# Fitting a minibinder to a triatomine salivary lipocalin

A greasy helix is an awkward thing to grip. Its leucines, isoleucines and phenylalanines offer plenty of surface to bury, but few polar groups to fix a partner's orientation. That is the problem at this site on a salivary lipocalin from Triatominae, the kissing bugs, where a largely hydrophobic N-terminal helix adjoins strands and lysine-bearing loops.

Target sequence: MKTFIALTFIGILTYAYADIGSLNECKKPTPMDRFNATKFHSGTWFVTHVTNVTKPTECRTLATSKVGSNYIVEHDFTKGGKQGRLHCEAPQKTEKSLTFTCTFNGENIDKTIFIIMDTDYSDYALYYICSAITGANADRKPGDTVDNYLGARRTSGNTEIPDKLKSLTEGMEFKKCT

The starting binder has 78 residues and three helices: GEEELERKAERASEDFLAGIPSAEEVQFAIDVLRELIRFLRADKEDNSAWIELLEEALRIFKKMREILKEYEDWLNNN

Backbone model:
């Protein structure tokens, strides 16, 4: 029994070491005040701009919801030539950020920190994600990080950056999603 | 006792499997790991190899807590 308990802690360490250690590589944009995650995670967001196109799935339509006390984000995803849906789920542990565990076909893909920088909930959002890769993926090793700044809208086809966000996005190399 | 320690260890595992844990959740795991080390030292069996390994693990858990605490402090102050 005591050996089983000891192995639990070694397993936790092996599982979590790269993920938590790589948080130092994430940027720390200023989060918005009084973010309402429940209001944000309803309906659809269309990502229109990103700073980093190394993950084309970032330029996708997000289906959002809340189930129990967990927030859900899903979008189209391709891994190893197989198409399907990435499923991301986060309990709310802080008021200012969410940490999603993302899976594809039952496999762990990444853990993603989500920080909302500004949103009106009804039209636009500007947010930052930083993902620690956890699953088997020939493209990246476990423990690698990938980050992005994203602009999203509630209405498809609206590709202008809102006037309200122009000062926050000044100097960003936003690229329009195609 | 040992059964209570097992329950606590299971809770710590669940905290880590649910995503990136909070600094407080890592502190809970640290506390349980300290309790385990004390238990192994008091045992009649020679657990010195296990204790050495778990002491190293404890140092790493403490580093993880500090990383998370710094991140959370930044979030709360911005």
């Amino acid at each position: 029994m005591k050996t089983f308990i000891a192995l639990t802690f070694i397993g936790i360490l092996t599982y979590a070491y790269a993920d938590i250690g790589s948080l130092n590589e994430c940027k720390k944009p200023t989060p918005m005040d009084r973010f309402n995650a429940t209001k944000f995670h309803s309906g659809t967001w269309f990502v229109t701009h990103v700073t980093n196109v190394t993950k084309p799935t970032e330029c996708r339509t997000l289906a959002t919801s809340k189930v129990g006390s967990n927030y859900i984000v899903e979008h189209d995803f391709t891994k190893g030539g197989k198409q399907g849906r990435l499923h991301c789920e986060a309990p709310q542990k802080t008021e200012k950020s969410l940490t999603f565990t993302c899976t594809f076909n039952g496999e762990n893909i990444d853990k993603t920190i989500f920080i909302i920088m500004d949103t009106d909930y009804s039209d636009y959002a500007l947010y930052y994600i930083c993902s620690a890769i956890t699953g088997a993926n020939a493209d990246r090793k476990p423990g690698d990080t990938v980050d992005n700044y994203l602009g999203a809208r509630r209405t498809s086809g609206n590709t202008e950056i809102p006037d309200k966000l122009k000062s926050l996005t000044e100097g960003m190399e936003f690229k329009k999603c195609t | 006792g040992e059964e209570e320690l097992e329950r606590k260890a299971e809770r710590a595992s669940e905290d880590f499997l649910a995503g990136i844990p909070s600094a407080e959740e890592v502190q809970f795991a640290i506390d349980v790991l300290r309790e385990l080390i004390r238990f192994l030292r008091a045992d009649k069996e020679d657990n010195s190899a296990w204790i050495e390994l778990l002491e190293e693990a404890l140092r790493i858990f403490k580093k993880m807590r500090e990383i998370l605490k710094e991140y959370e402090d930044w979030l709360n102050n911005n």

All structures and outcomes here come from computation, with no assay behind them. Each step makes one or more swaps in the incumbent, the best binder so far.

## The target helix and its surroundings

Step 1. Should p.Leu17Lys/p.Leu36Phe/p.Trp74Tyr be considered a downgrade from the starting design?

Prediction: No, an upgrade, and it becomes the incumbent. In helix 1, Lys17 rests on the target's Tyr15 as leucine did. In helix 2, Phe36 keeps target Ile5 and Ala6 and reaches Lys2. In helix 3, Tyr74 gives up target Ile115 but hydrogen-bonds to the backbone of Lys28 and Pro29. The three swaps share the credit for now.

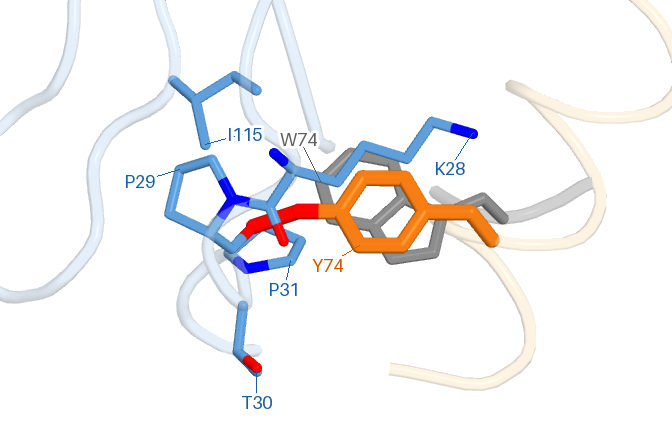
The p.Trp74Tyr swap near target Lys28, Pro29 and Ile115, with the old side chain gray, the new one orange and target residues blue. Dashes in these pictures mark polar contacts in a single prediction; a bond that most other predictions lack is treated as absent in the text.

Step 2. Does p.Lys17Ile/p.Ala18Val/p.Met64Ile make the binder stick better?

Prediction: No, binding stays roughly where it was, and the incumbent stands. Val18, in the loop after helix 1, gains a backbone hydrogen bond to target Thr101. However, Ile17 leaves target Tyr15, and Ile64 holds only Ile20 where the longer methionine also reached Ala16 and Asp19. Gains and losses may cancel.

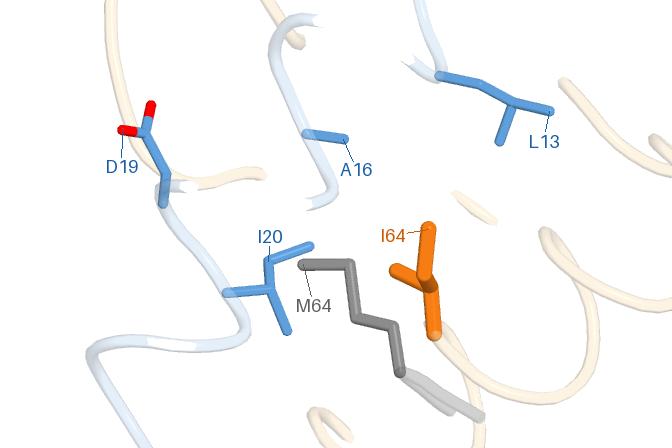
The p.Met64Ile swap beside target Ala16, Asp19 and Ile20.

Step 3. Assume p.Ser13Asn/p.Ala18Phe is introduced. Is binding expected to drop?

Prediction: No, it rises, and both swaps carry forward. Ser13 touched only target Ile12, whereas Asn13 adds Thr8 and a hydrogen bond to Tyr15. Ala18 merely grazed the target, but Phe18 spreads over its Asn70, Glu89, Ala90 and Pro91 and makes a backbone hydrogen bond to Lys93. Either longer side chain could be responsible.

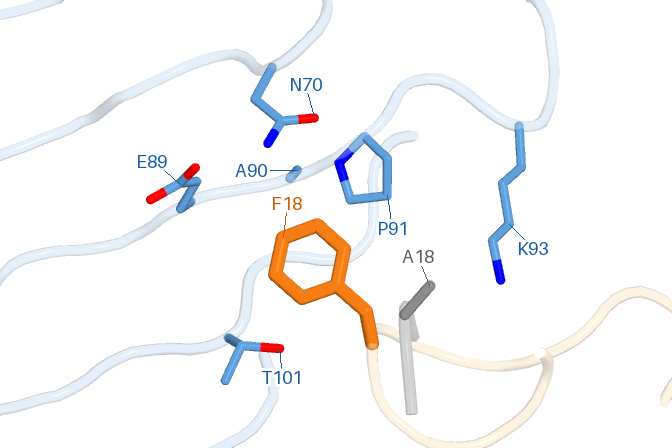
The p.Ala18Phe swap with target Asn70, Glu89, Ala90, Pro91 and Lys93.

Step 4. How would binding shift with p.Glu2Asp/p.Leu54Phe/p.Ile67Asn?

Prediction: It would probably not shift, so these swaps are dropped. The shorter Asp2 keeps target Met1 but loses a hydrogen bond to the Lys2 backbone. In helix 3, Phe54 extends from target Ala6 to Phe9 and Ile10, while Asn67 trades packing on Ile20 for a hydrogen bond to Asn24.

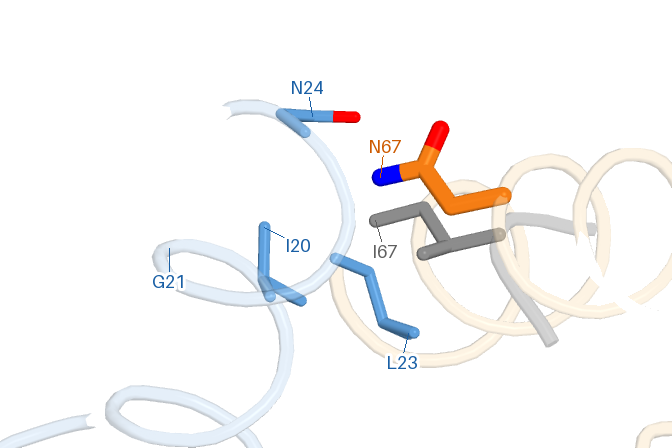
The p.Ile67Asn swap near target Ile20, Leu23 and Asn24.

Step 5. Is p.Ala9Val/p.Phe16Met/p.Gly19Ala a downgrade from the incumbent?

Prediction: No, essentially a lateral move, and it is not kept. Val9 adds target Ile5 and Thr8 to its contact with Phe9. Met16 retains target Ile12 but loses the ring's reach to Tyr15, Ala16 and Ile20, and Ala19 lacks glycine's backbone hydrogen bond to Lys111. Valine's extra packing may offset these losses.

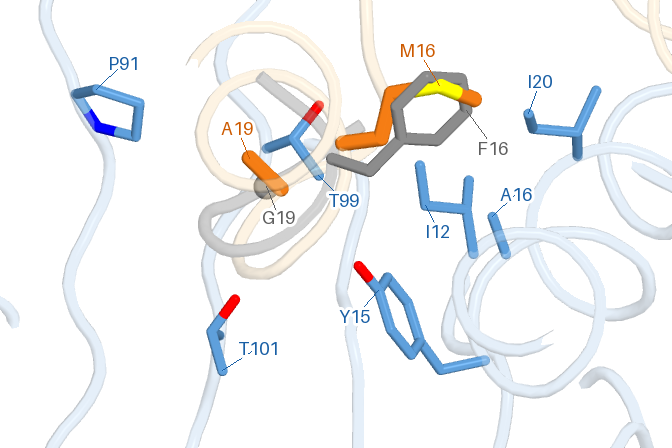
The p.Phe16Met/p.Gly19Ala swaps with target Ile12, Tyr15, Ala16, Ile20, Thr99 and Thr101.

Step 6. Does p.Ala29Val/p.Ala57Trp/p.Met64Trp give a tighter grip?

Prediction: No, it makes binding far worse and is discarded. The alanines had only brushed the target helix. Now Val29 presses on its Phe9 and Ile12, Trp57 covers Phe9, Ile10 and Leu13, and Trp64 adds Ala16. Elsewhere, the binder's Asn13 loses its hydrogen bond to target Tyr15. So much added bulk may crowd the helix out of its seat.

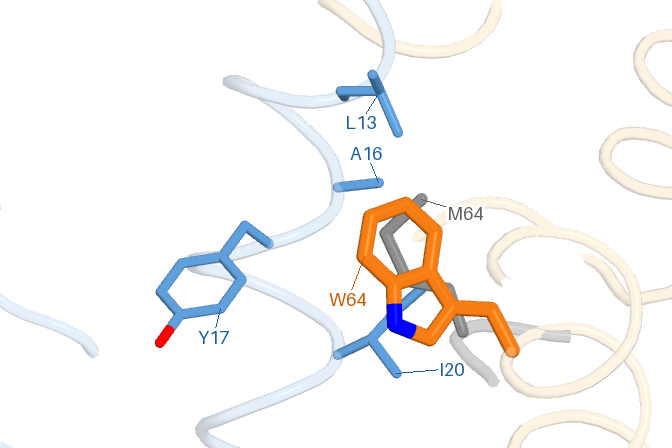
The p.Met64Trp swap against target Leu13, Ala16, Tyr17 and Ile20.

## The aromatic residues of helix 3

Step 7. Suppose p.Tyr74Trp is made alone. Is binding expected to fall?

Prediction: Yes, it falls, so tyrosine stays. Both rings lie against target Lys28, Pro29 and Ile115 in this comparison, and tryptophan even adds Pro31. It lacks the hydrogen bond to the Pro29 backbone, however. This reversal of a swap from step 1 suggests that tyrosine's hydroxyl is worth more here than a larger ring.

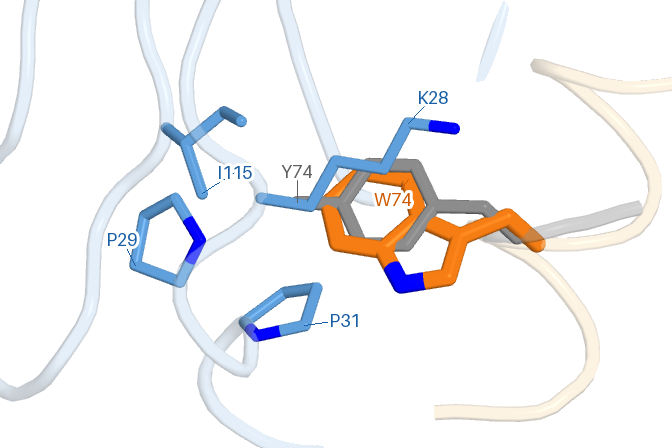
The p.Tyr74Trp swap with target Lys28, Pro29, Pro31 and Ile115.

Step 8. How would binding respond to p.Tyr71Trp?

Prediction: It would probably strengthen, and this becomes the incumbent. Tyr71 was touching only target Leu23. Trp71 also reaches Cys26, Lys28, Ile113 and Ile115, linking the target's helix, loop and strand. The broad indole seems to fill available space, enough to outweigh the lost salt bridge between binder Glu25 and target Lys93.

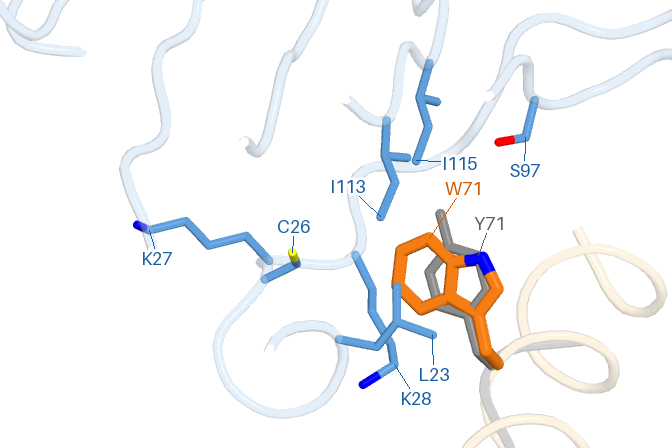
The p.Tyr71Trp swap among target Leu23, Cys26, Lys28, Ile113 and Ile115.

## Around the target's N-terminus

Step 9. Should p.Phe39Met/p.Lys62Glu count as a downgrade?

Prediction: No, it is about level, and the incumbent remains. Phe39 in helix 2 leaned on target Lys2, while Met39 finds no lasting contact. Position 62 stays off the target with either charge. The Phe39 contact may be dispensable, though the returning salt bridge from binder Glu25 to target Lys93 could mask a cost.

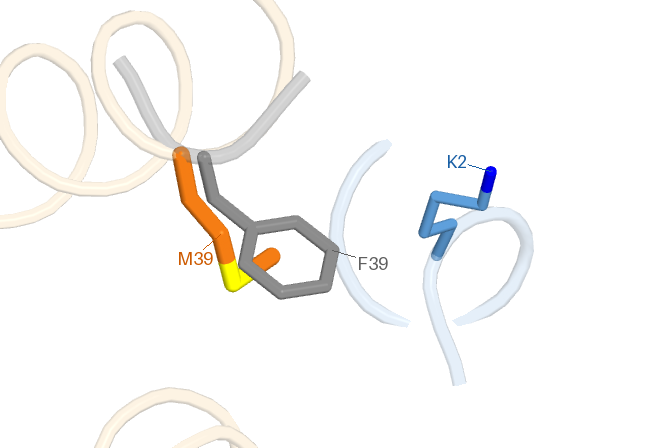
The p.Phe39Met swap near target Lys2.

Step 10. Does p.Glu10Lys/p.Leu33Phe/p.Ala57Gly help the binder hold on?

Prediction: No, binding worsens, and the swaps are set aside. Lys10 meets target Phe4 as glutamate did, Phe33 spreads from Phe9 to Ile5 and Ile12, and Gly57, like alanine, hardly reaches the target. Meanwhile, binder Asn13 loses its hydrogen bond and Phe16 leaves target Ile20. The ring may displace the target helix, or glycine may loosen the binder's helix 3.

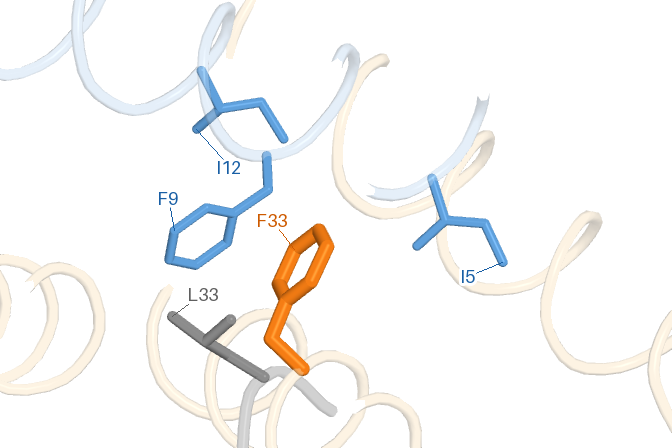
The p.Leu33Phe swap beside target Ile5, Phe9 and Ile12.

Step 11. With p.Lys17Arg/p.Glu45Leu in place, is binding expected to drop?

Prediction: No, it stays level, leaving the incumbent unchanged. Lysine and arginine at 17 both only skim target Tyr15. In the loop after helix 2, Leu45 forfeits glutamate's salt bridge to target Lys2. That pairing may be worth little, although binder Glu25 again recovers its bridge to target Lys93.

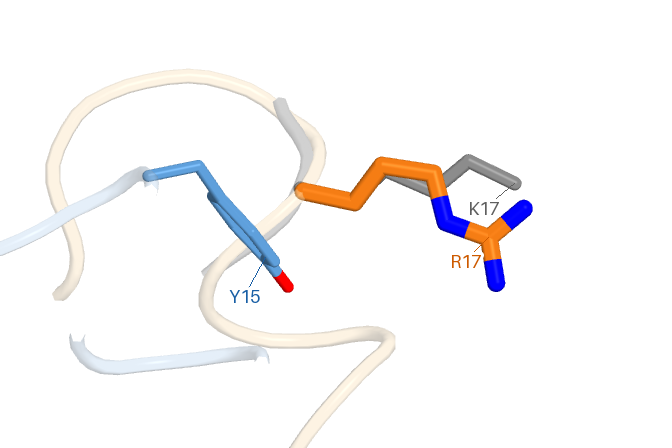
The p.Lys17Arg swap next to target Tyr15.

Step 12. What would p.Glu6Trp/p.Phe36Trp/p.Ile67Arg do to binding?

Prediction: It would likely weaken sharply, so none is retained. Trp6 adds target Met1 to Phe4 and Ile5, but Trp36 loses Ala6. Arg67 hydrogen-bonds to target Asn24 while leaving Ile20. Asn67 made that same trade in step 4 with no net penalty, so the tryptophans or arginine's size and charge are likelier causes.

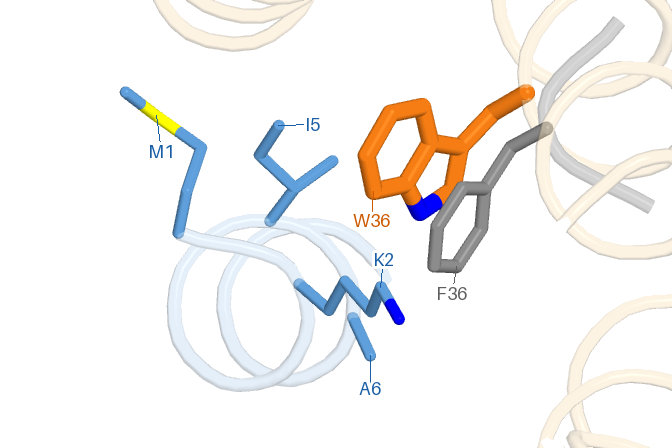
The p.Phe36Trp swap with target Met1, Lys2, Ile5 and Ala6.

## The connecting loop and its flanking helices

Step 13. Is p.Ser22Thr/p.Val32Ser/p.Glu52Ala a downgrade?

Prediction: No, an upgrade, giving a new incumbent. Unlike serine, Thr22 in the loop settles against target Lys93, and the backbones of binder Asp15 and Phe18 hydrogen-bond to that lysine. Ser32 keeps valine's contact with target Phe9, and position 52 remains clear of the target. A better-seated loop is a plausible explanation, but no swap is tested alone.

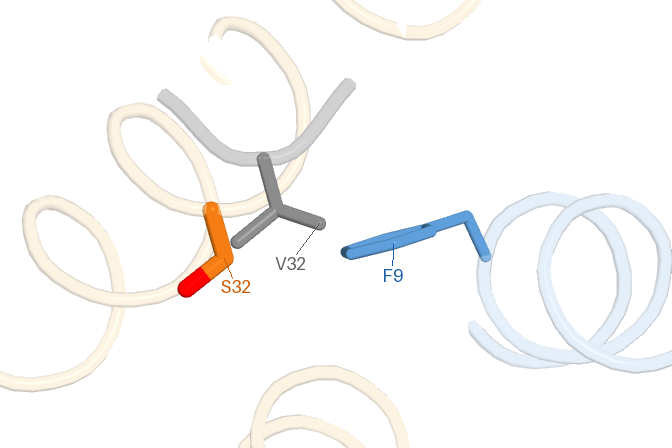
The p.Val32Ser swap beside target Phe9.

Step 14. Does p.Glu6Lys/p.Asn13Pro improve the hold on the target?

Prediction: No, it weakens binding and is left behind. Lys6 keeps target Met1 but loses Phe4 and Ile5. Pro13 touches target Thr8 and Ile12 but cannot make asparagine's hydrogen bond to Tyr15. Proline also lacks a backbone NH, so it may distort helix 1.

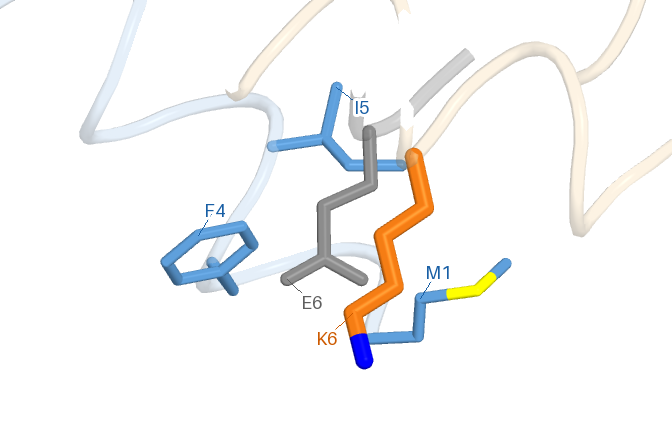
The p.Glu6Lys swap near target Met1, Phe4 and Ile5.

Step 15. Assume p.Pro21Asp/p.Trp71Phe is introduced. Is binding expected to decline?

Prediction: Yes, it declines, and the incumbent stays. Asp21 exchanges proline's packing on target Ile20 for a salt bridge to Lys93, while the backbone hydrogen bonds from binder Asp15 and Phe18 to that lysine disappear. The smaller Phe71 loses target Cys26 and Lys28. This fits step 8, though removing the loop's rigid proline may also matter.

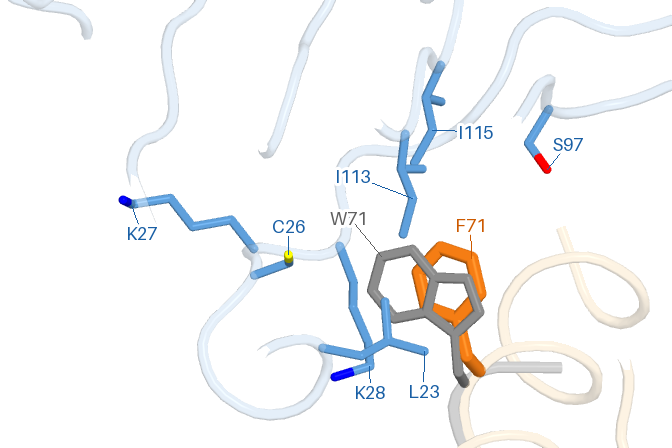
The p.Trp71Phe swap among target Leu23, Cys26, Lys28, Ile113 and Ile115.

Step 16. How would binding change with p.Ala9Gly?

Prediction: It would probably not change, so alanine remains. Its methyl group sits against target Thr8 and Phe9, which glycine only grazes. Since valine was also tolerated alongside other swaps in step 5, this helix 1 position seems undemanding among small residues.

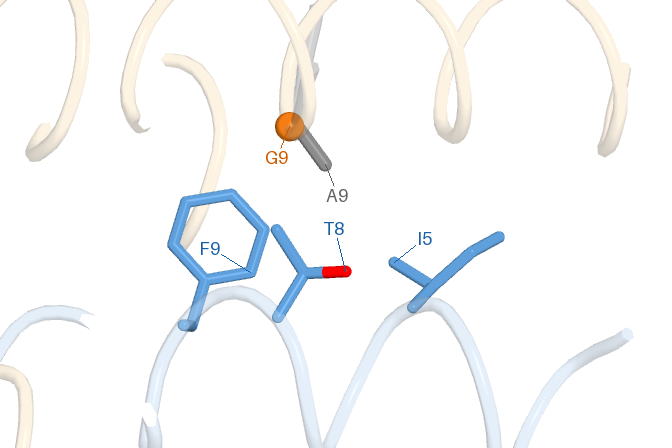
The p.Ala9Gly swap facing target Ile5, Thr8 and Phe9.

## The binder's C-terminus

Step 17. Should p.Leu75Tyr be considered a downgrade?

Prediction: Yes, a large one, and it is not adopted. Near the end of helix 3, Leu75 packs against target Ser97 while its backbone hydrogen-bonds to Lys96. Tyr75 loses both and lies on target Pro31 and Ile115 instead. The ring probably cannot fit leucine's place, and its relocation may unseat the helix end.

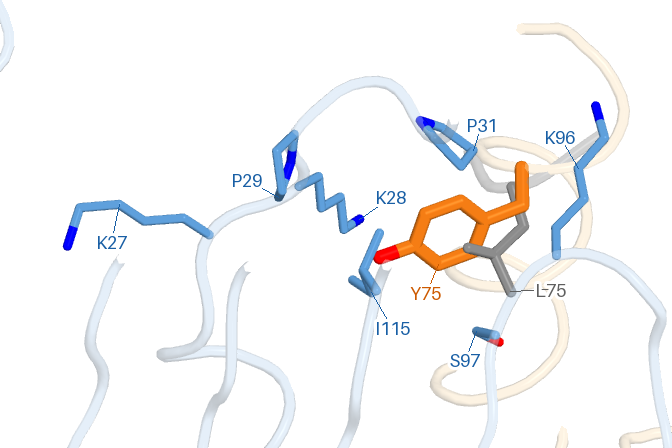
The p.Leu75Tyr swap with target Pro31, Lys96, Ser97 and Ile115.

Step 18. Does p.Leu75Trp/p.Asn78Glu make the binder stick better?

Prediction: No, binding is much worse, and neither swap is kept. Trp75 touches target Thr94 and Ser97 but loses the backbone hydrogen bond to Lys96. Asn78 had rested on target Pro31 and also bonded to Lys96, whereas Glu78 makes no stable contact. Both aromatic replacements at 75 break the Lys96 link, though glutamate may share the blame here.

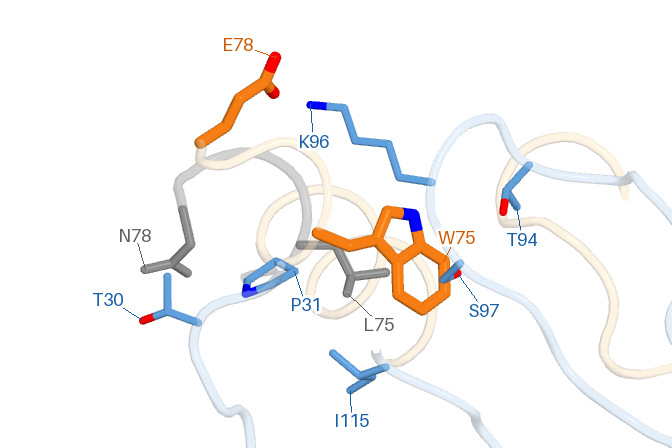
The p.Leu75Trp/p.Asn78Glu swaps near target Pro31, Thr94, Lys96 and Ser97.

## What this target wants

The best design is the step 13 incumbent, which also carries the swaps from steps 1, 3 and 8. It is predicted to bind far better than the start, with a confidently modelled interface.

Final sequence: GEEELERKAERANEDFKFGIPTAEEVQFAIDSLREFIRFLRADKEDNSAWIALLEEALRIFKKMREILKEWEDYLNNN

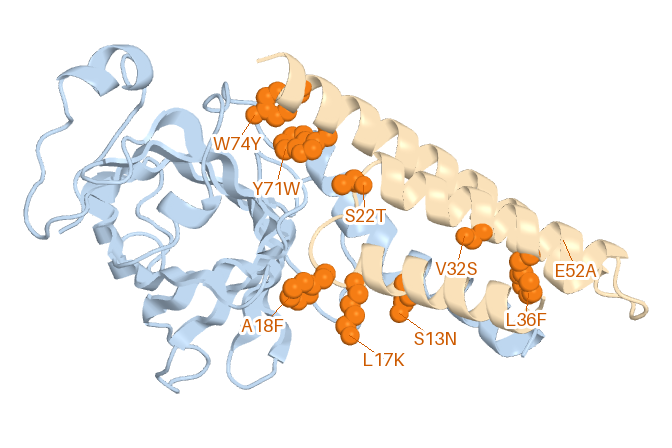
The final complex, with the target pale blue, the binder pale orange and side chains that differ from the start as orange spheres.

The predictions favor a fitted hydrophobic cradle for the target helix, lined by binder Phe16, Leu33, Phe36, Trp50, Phe61 and Met64. Asn13 supplies a polar link to target Tyr15. The binder's loop does well with Phe18 on target Pro91, a rigid Pro21, and Thr22 beside target Lys93, although this evidence comes from combined swaps.

The clearest preferences lie in the binder's helix 3. Position 71 favors tryptophan's broad ring, 74 favors tyrosine with its hydrogen bond to the target's Pro29 backbone, and 75 favors leucine over a large aromatic, preserving the link to target Lys96.

The predictions argue against aromatics at binder position 75 and, less directly, against piling bulk into the cradle or putting proline or glycine at helical positions 13 and 57 respectively. Binder positions 9, 17, 39, 45 and 62 appear more forgiving. Larger side chains seem to pay only where there is room for them and the neighboring hydrogen bonds to the target largely survive.